Client: What surface of the target does this antibody Fv cover?

Consultant: A patch of strands and loops, part hydrophobic and part acidic, on a transcription factor zinc-finger domain-containing protein from a Planctomycetota bacterium. Every structure and binding effect here is computed, not measured.

Client: Here is the target: MAKPFLIYVKQCPVCGDGLCRVRVCHDLQRGRLTGCILCDECETVWTDPTLKQKFLRGKVEGTPCCPDCGQSLWEPNSHWADIPEVCLLGWYDSVQIVRKENRDQIV

And the starting design: VH: QVQLQQSGAELVRAGSSVKMSCKASGYTFTDHPMNWVKQRPGQGLEWIGYIYPGTGDTSYNEKFKGKTTLTVDRSSSTAYMQLRSLTSEDAAVYFCARDNKRSTFFSSRRLSSWGQGTTLTVSS VL: DIQMTQTTSSLSASLGDRVTISCRASQDIDFSLNWYQQKPDGTVKLLIYYIAILKSGVPSRFSGSGSGTDYSLTISNLEHEDIATYFCQQYHNSVYTFGGGTKLEIK

Computed backbone of the complex, before any changes:
């Protein structure tokens, strides 16, 4: 089933081509979800949706890492946030949400 | 500024081979897959395949396996496409097109920058 | 594998018109639907990615929408520079698939 929403902050100010999207990771040591903003093109990472505090990527093979828990931002350790997770992170008012229109449901 | 400069028009005899080039500038060549796209006169766009210059990894449309070889020269930031055993069906414009960065499987793939095209004419 | 169909091959409209170009996928697709413009001189540019996100520098009179199998590109306030052929494209399992194109002409 296709995901019904695309969730992003804005087009990436670093590369101009990617979208800065909310990335969630599981902090198993603290037993909680945490998040950051990740460009889906150049993989620049920010700590929050203001896009002011850049996090330098770790040196392990150029893999982007979570600035809070240090784990990889690749699956399965991390995923793109859904709407409840954006709300849990306190970032709902900081994102744009594009809903896929479903013509079959308009009736 | 991202630029893809393709080699000039080719007139080549049926049964021969041709190799055309795509010189990239304005970005890190090894970070972005290079795609090739065919367009026959008055027709649509048809994806041929890509090569990832960072590793040399290739992926081909099944229709073009055996017809096409993609290579790169990292030192000159140039991608190449060779077509073999030319027929009239190969007469077309061929584009190179840069993919978005190949750093993750997270992003939708899109052809963000295109070369000007190379016209191939095949003679009998 | 997914096939992309643009049933309208040619379309005529007047300057200032609102024009909609359609694209149908053979099955449901995610947000990986893009639109390209090919000018009469043969040059090709990316216009829209992720169904609805305008590439930098693309005029706001262009918009994209759709979900499931049905997608569209809309041009409002049609201008002479919009004479072109428009292609939809999707990416799935390392395969790029283009629609057949819709040629837009101005009366």
């Amino acid at each position: 089933m296709a995901k019904p929403f695309l969730i992003y902050v804005k087009q990436c100010p670093v590369c101009g081509d990617g979208l800065c999207r909310v990335r969630v990771c599981h902090d198993l040591q603290r037993g909680r979800l945490t998040g950051c903003i990740l460009c889906d093109e150049c993989e620049t990472v920010w700590t929050d949706p203001t896009l002011k505090q850049k996090f330098l990527r770790g040196k392990v093979e150029g893999t982007p890492c979570c600035p809070d828990c240090g784990q990889s931002l690749w699956e399965p350790n991390s995923h793109w946030a859904d709407i409840p997770e954006v709300c849990l992170l306190g970032w709902y008012d900081s994102v744009q949400i594009v809903r896929k229109e479903n013509r079959d449901q308009i009736v | 500024q991202v630029q893809l400069q393709q080699s000039g028009a080719e007139l080549v005899r049926a049964g021969s081979s041709v190799k055309m080039s795509c010189k990239a500038s304005g970005y890190t060549f090894t970070d972005h897959p290079m795609n090739w796209v065919k367009q026959r006169p008055g027709q649509g766009l048809e994806w041929i395949g890509y090569i990832y210059p960072g590793t040399g990894d290739t992926s081909y449309n099944e229709k073009f396996k055996g017809k096409t070889t993609l290579t790169v020269d990292r030192s000159s930031s140039t991608a190449y496409m060779q077509l073999r055993s030319l027929t009239s069906e190969d007469a077309a414009v061929y584009f190179c097109a840069r993919d978005n960065k190949r750093s993750t499987f997270f992003s939708s793939r899109r052809l963000s920058s295109w070369g000007q095209g190379t016209t191939l004419t095949v003679s009998s | 594998d997914i096939q992309m169909t643009q049933t309208t091959s040619s379309l005529s409209a007047s300057l200032g018109d609102r024009v909609t170009i359609s694209c149908r996928a053979s099955q449901d697709i995610d947000f990986s639907l893009n639109w390209y413009q090919q000018k009469p001189d043969g040059t090709v540019k990316l216009l829209i990615y992720y169904i609805a996100i305008l590439k930098s520098g693309v005029p706001s009179r262009f918009s994209g929408s759709g979900s499931g199998t049905d997608y569209s590109l809309t041009i409002s306030n049609l201008e002479h520079e919009d004479i072109a052929t428009y292609f939809c494209q999707q990416y799935h399992n390392s395969v790029y698939t283009f629609g057949g194109g819709t040629k837009l002409e101005i009366k």

Numbering runs sequentially along each chain, with binder residues marked heavy or light. What do heavy Phe106→Asp and heavy Arg110→Leu do?

Consultant: Heavy Phe106 rests on target Trp80, while heavy Arg110 bonds to target Asp17's backbone and pairs with Glu41. The model rates this variant less likely to bind and cannot place it reliably. Lost packing or lost charge could be responsible.

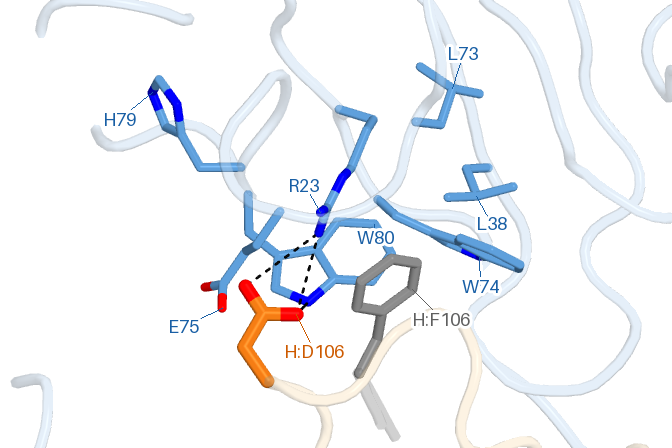
Heavy Phe106→Asp near target Trp74 and Trp80, with the old side chain gray, the new orange and target residues blue. Here and below, any dashes link polar atoms that lie close in one sampled model; the text follows the consensus of the predictions, so the two can differ.

Client: And heavy Phe106→Arg with light Phe31→Ser?

Consultant: The heavy ring meets target Trp80; the light one covers Pro4, Phe5, Leu6 and Lys100. Predicted binding becomes less likely. No dependable pose emerges, perhaps because polar replacements sacrifice hydrophobic packing.

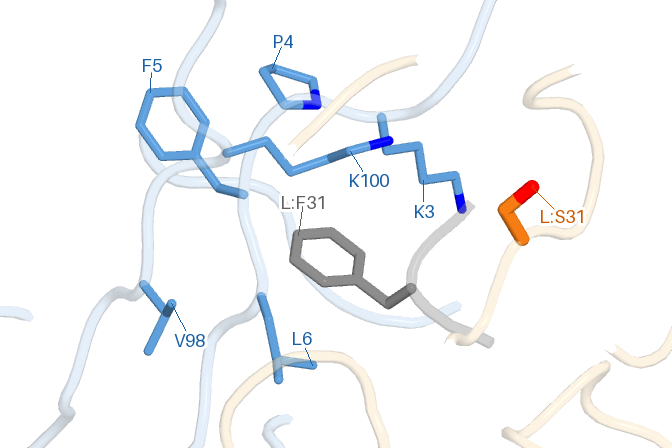
Light Phe31→Ser, overlaid on the earlier pose, near target Phe5 and Leu6.

Client: What about heavy Ser103→Thr?

Consultant: The serine hydrogen-bonds to target Glu43. Modelled prospects are about the same, so the start remains the running best. Threonine lies against target Glu43 and Trp74, possibly offsetting the loss of heavy Arg98's salt bridge to target Asp17.

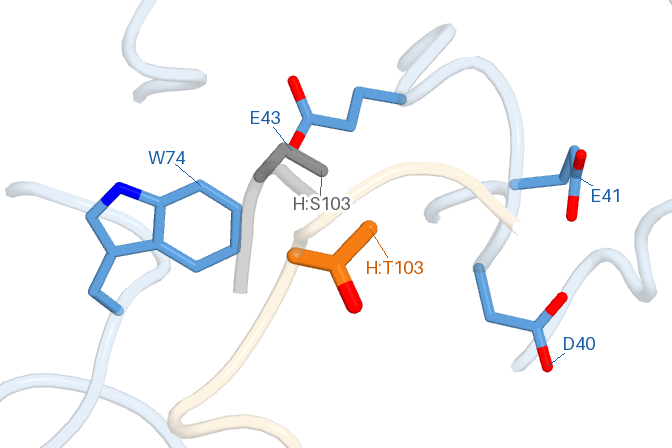
Heavy Ser103→Thr in the new pose, near target Glu43 and Trp74.

Client: Light Phe31→Asn alone?

Consultant: This removes the ring beside target Phe5 and Leu6. The design is less likely to bind, by the model, and its placement is uncertain. A small amide probably covers that greasy patch poorly.

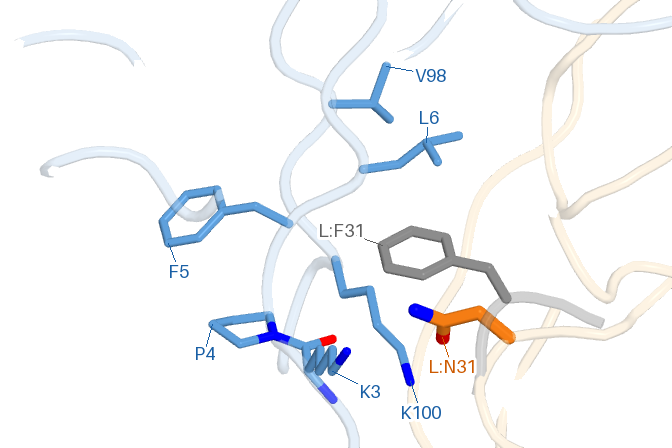
Light Phe31→Asn, overlaid on the earlier pose, near target Pro4 and Leu6.

Client: And light Phe31→Gly?

Consultant: The same contacts are at stake, and binding is again predicted to be less likely. There is no trustworthy pose, but glycine has no side chain to replace the ring.

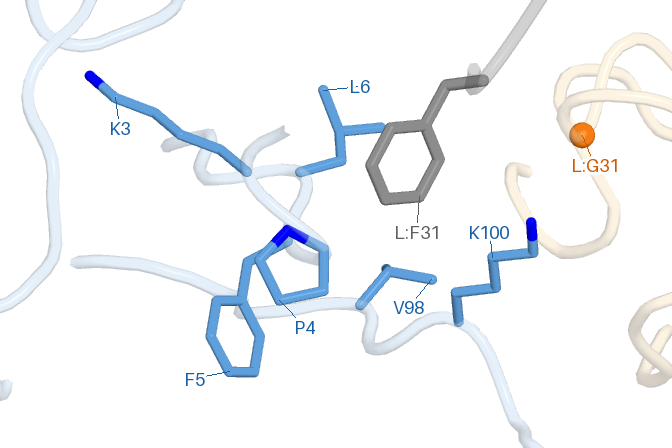
Light Phe31→Gly near target Phe5, Leu6 and Lys100.

Client: How about heavy Arg98→Asn with light Lys55→Gln?

Consultant: Both originals form salt bridges with target Asp17. Neutralizing them makes binding less likely in the model, with no clear placement. That acid may need a positive partner nearby.

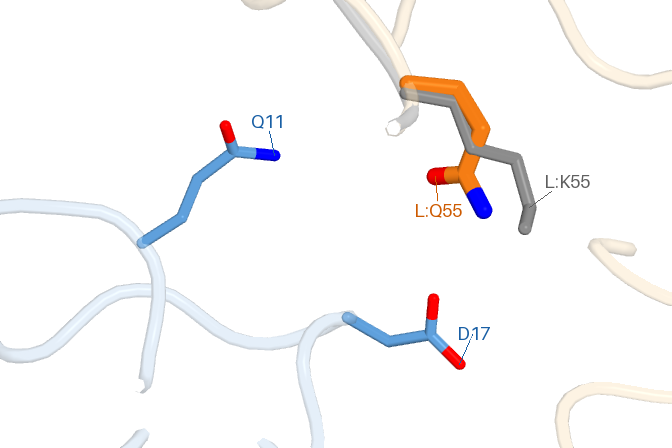
Light Lys55→Gln, overlaid on the earlier pose, near target Gln11 and Asp17.

Client: What does heavy Ser103→Phe do?

Consultant: It removes the hydroxyl bonded to target Glu43, leaving the predicted chance of binding essentially unchanged. The ring meets target Trp74, light Phe31 reaches target Val98, and heavy Arg98 loses its salt bridge. The position seems tolerant; serine stays.

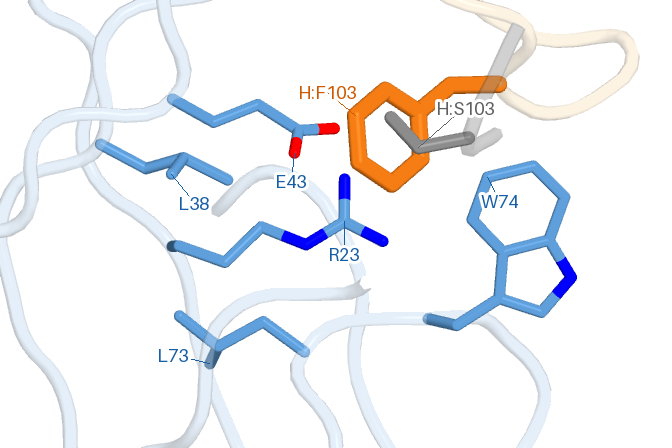
Heavy Ser103→Phe in the new pose, near target Glu43 and Trp74.

Client: Light Tyr49→Asn with light Ser56→Ala?

Consultant: The framework tyrosine hydrogen-bonds to target Gln11 and Asp17's backbone; the serine grazes target Gln11 and Gly16. The model sees little difference, so neither substitution is kept. Asparagine only brushes target Asp17, alanine sits much as serine did, and light Phe31 gains target Val98. Those hydrogen bonds look dispensable.

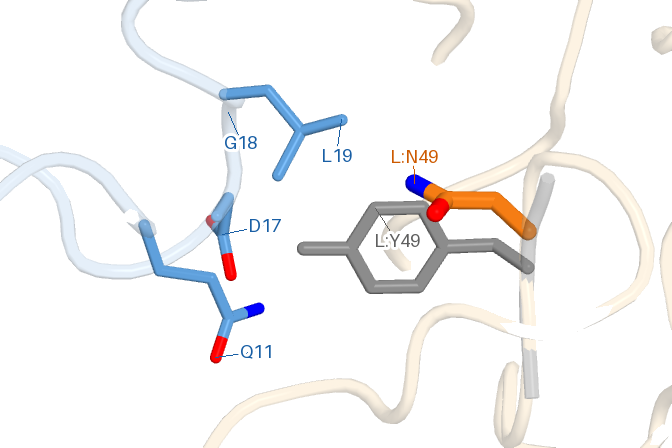
Light Tyr49→Asn near target Gln11 and Asp17.

Client: And light Asp30→Gln with light Ile53→Leu?

Consultant: The aspartate skims target Lys100, and the isoleucine nestles against target Leu6, Tyr8 and Leu19. This pair comes out less likely to bind, by the model, without a reliable pose. Leucine's different branching might fit poorly, but either substitution could be responsible.

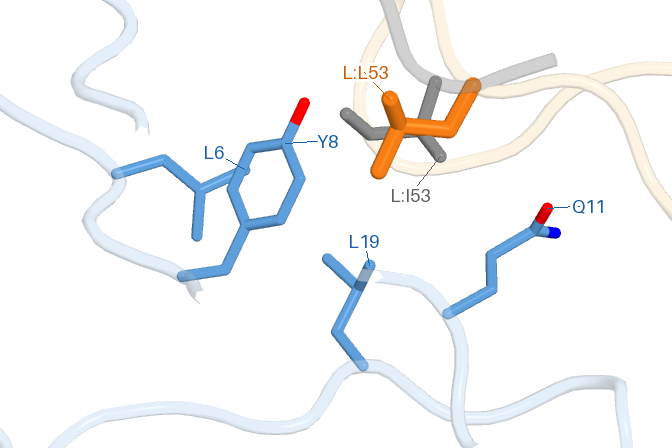
Light Ile53→Leu near target Leu6, Tyr8 and Leu19.

Client: What about heavy Asn100→Gly with heavy Thr104→Ser?

Consultant: Within CDR-H3, the asparagine hydrogen-bonds to target Glu41, and the threonine touches target Glu43 and Trp74. The model finds this variant more likely to bind, making it the running best. Both new residues have little target contact, while light Asp28 gains a salt bridge to target Lys100. Smaller residues may let the loop settle differently.

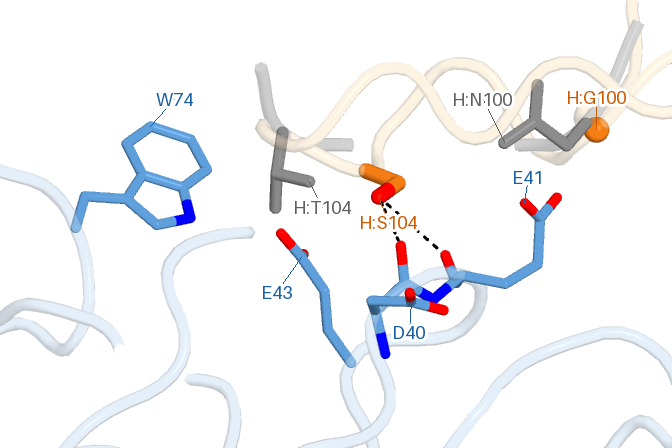
Heavy Asn100→Gly and Thr104→Ser near target Glu41, Glu43 and Trp74.

Client: From there, light Asp30→Asn with light Phe31→Tyr?

Consultant: The aspartate's backbone now bonds to target Lys100, and the ring contacts target Phe5, Leu6, Val98 and Lys100. Binding is computed to be less likely. Asparagine loses contact, tyrosine hydrogen-bonds to target Arg21, and the pose shifts, separating heavy Phe106 from target Leu38 and Trp80. The added hydroxyl may encourage that shift.

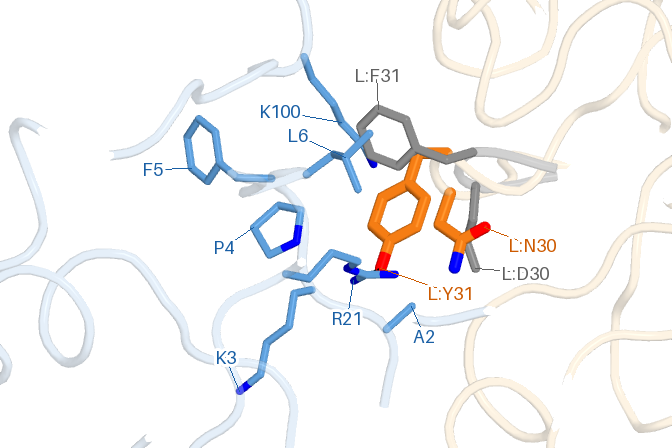
Light Asp30→Asn and Phe31→Tyr near target Leu6, Arg21 and Lys100.

Client: Light Ile51→Glu?

Consultant: This CDR-L2 isoleucine leans on target Lys100. The variant is far less likely to bind, by the model, and has no credible pose. Although opposite charges can pair, this spot probably needs nonpolar contact with lysine's carbon chain.

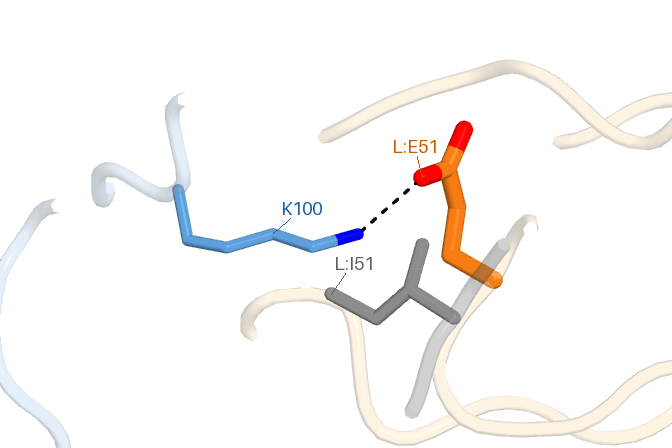
Light Ile51→Glu beside target Lys100.

Client: And heavy Ser108→Asn?

Consultant: The serine hydrogen-bonds to target Asp40's backbone. Predicted binding becomes more likely, so the running best takes this substitution. Asparagine has no lasting target contact, though heavy Lys101 and Ser103 make new backbone hydrogen bonds to target Glu41 and Glu43, and heavy Phe105 and Phe106 lose packing. The benefit may come indirectly, through loop shape.

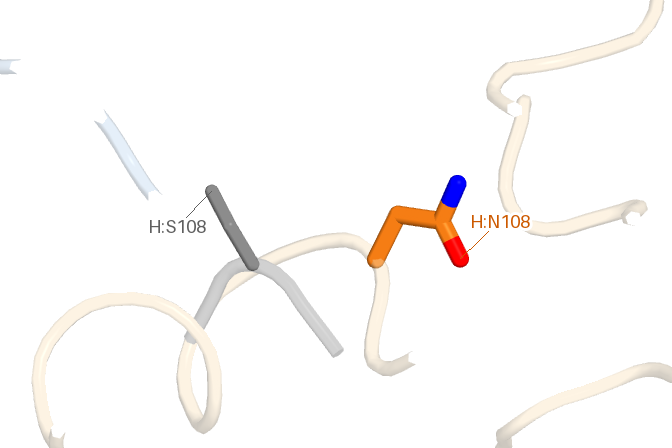
Heavy Ser108→Asn in the new pose, with no target residue close enough to draw.

Client: How does a round with heavy Ser107→Pro and light Asp30→Glu go?

Consultant: The serine lightly touches target Arg21, Asp40 and Trp80; the aspartate's backbone bonds to target Lys100. The model judges this less likely to bind than the running best. Proline makes no stable contact, glutamate merely grazes target Lys100, and heavy Arg98 loses a salt bridge to target Glu41. Proline may constrain the loop, though its effect isn't isolated.

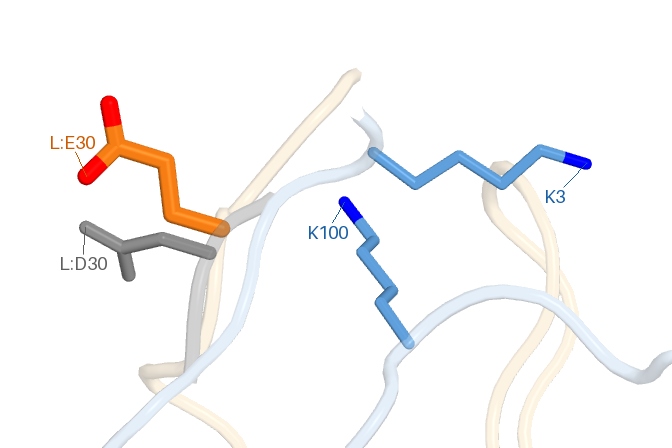
Light Asp30→Glu near target Lys3 and Lys100.

Client: Heavy Ser112→Gln with light Ile53→Val?

Consultant: The serine touches target Asp17 and hydrogen-bonds to Glu41; the isoleucine meets target Tyr8, Gln11 and Leu19. Together the substitutions make binding more likely in the model, and both are kept. Glutamine bonds to target Asp17's backbone, while valine retains target Tyr8 and Leu19. The pose shifts, bringing heavy Phe105 onto target Trp74 and Glu75. That repacking may help, but neither substitution can be credited alone.

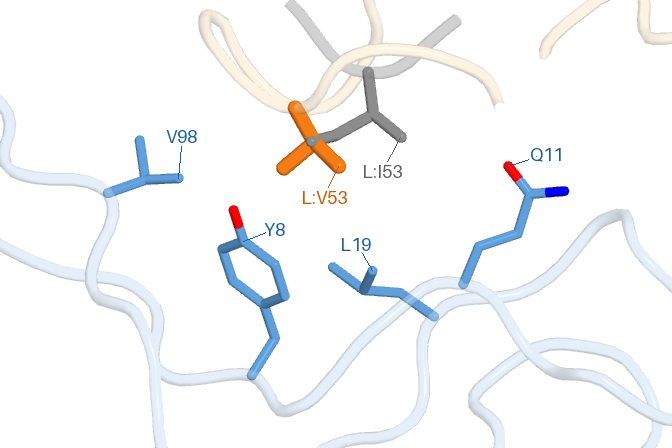
Light Ile53→Val near target Tyr8 and Leu19.

Client: Which design is best overall?

Consultant: The one carrying heavy Asn100→Gly, Thr104→Ser, Ser108→Asn and Ser112→Gln, plus light Ile53→Val. By the model, it is far more likely to bind than the start, with a confidently predicted interface.

Its sequence is: VH: QVQLQQSGAELVRAGSSVKMSCKASGYTFTDHPMNWVKQRPGQGLEWIGYIYPGTGDTSYNEKFKGKTTLTVDRSSSTAYMQLRSLTSEDAAVYFCARDGKRSSFFSNRRLQSWGQGTTLTVSS VL: DIQMTQTTSSLSASLGDRVTISCRASQDIDFSLNWYQQKPDGTVKLLIYYIAVLKSGVPSRFSGSGSGTDYSLTISNLEHEDIATYFCQQYHNSVYTFGGGTKLEIK

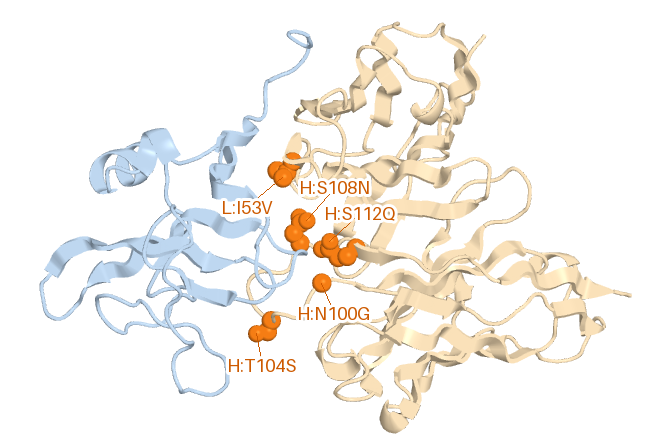
The final complex, with the target pale blue, the binder pale orange and substituted side chains as orange spheres.

Client: So what does this target want from a binder?

Consultant: The predictions favor hydrophobic cover from the light chain: Phe31 over target Pro4 to Leu6, Tyr50 and Val53 around target Leu19, and Ile51 against target Lys100. From the heavy chain, they favor aromatic Phe105 and Phe106 around target Trp74 and Trp80, with positive Arg98, Arg109 and Arg110 facing target Asp17 and Glu41. Small residues at heavy 100 and 104 do well together, and heavy 103 tolerates variety. They argue against small or more polar replacements at light 31, against neutralizing heavy Arg98 and light Lys55 together, and most strongly against glutamate at light 51.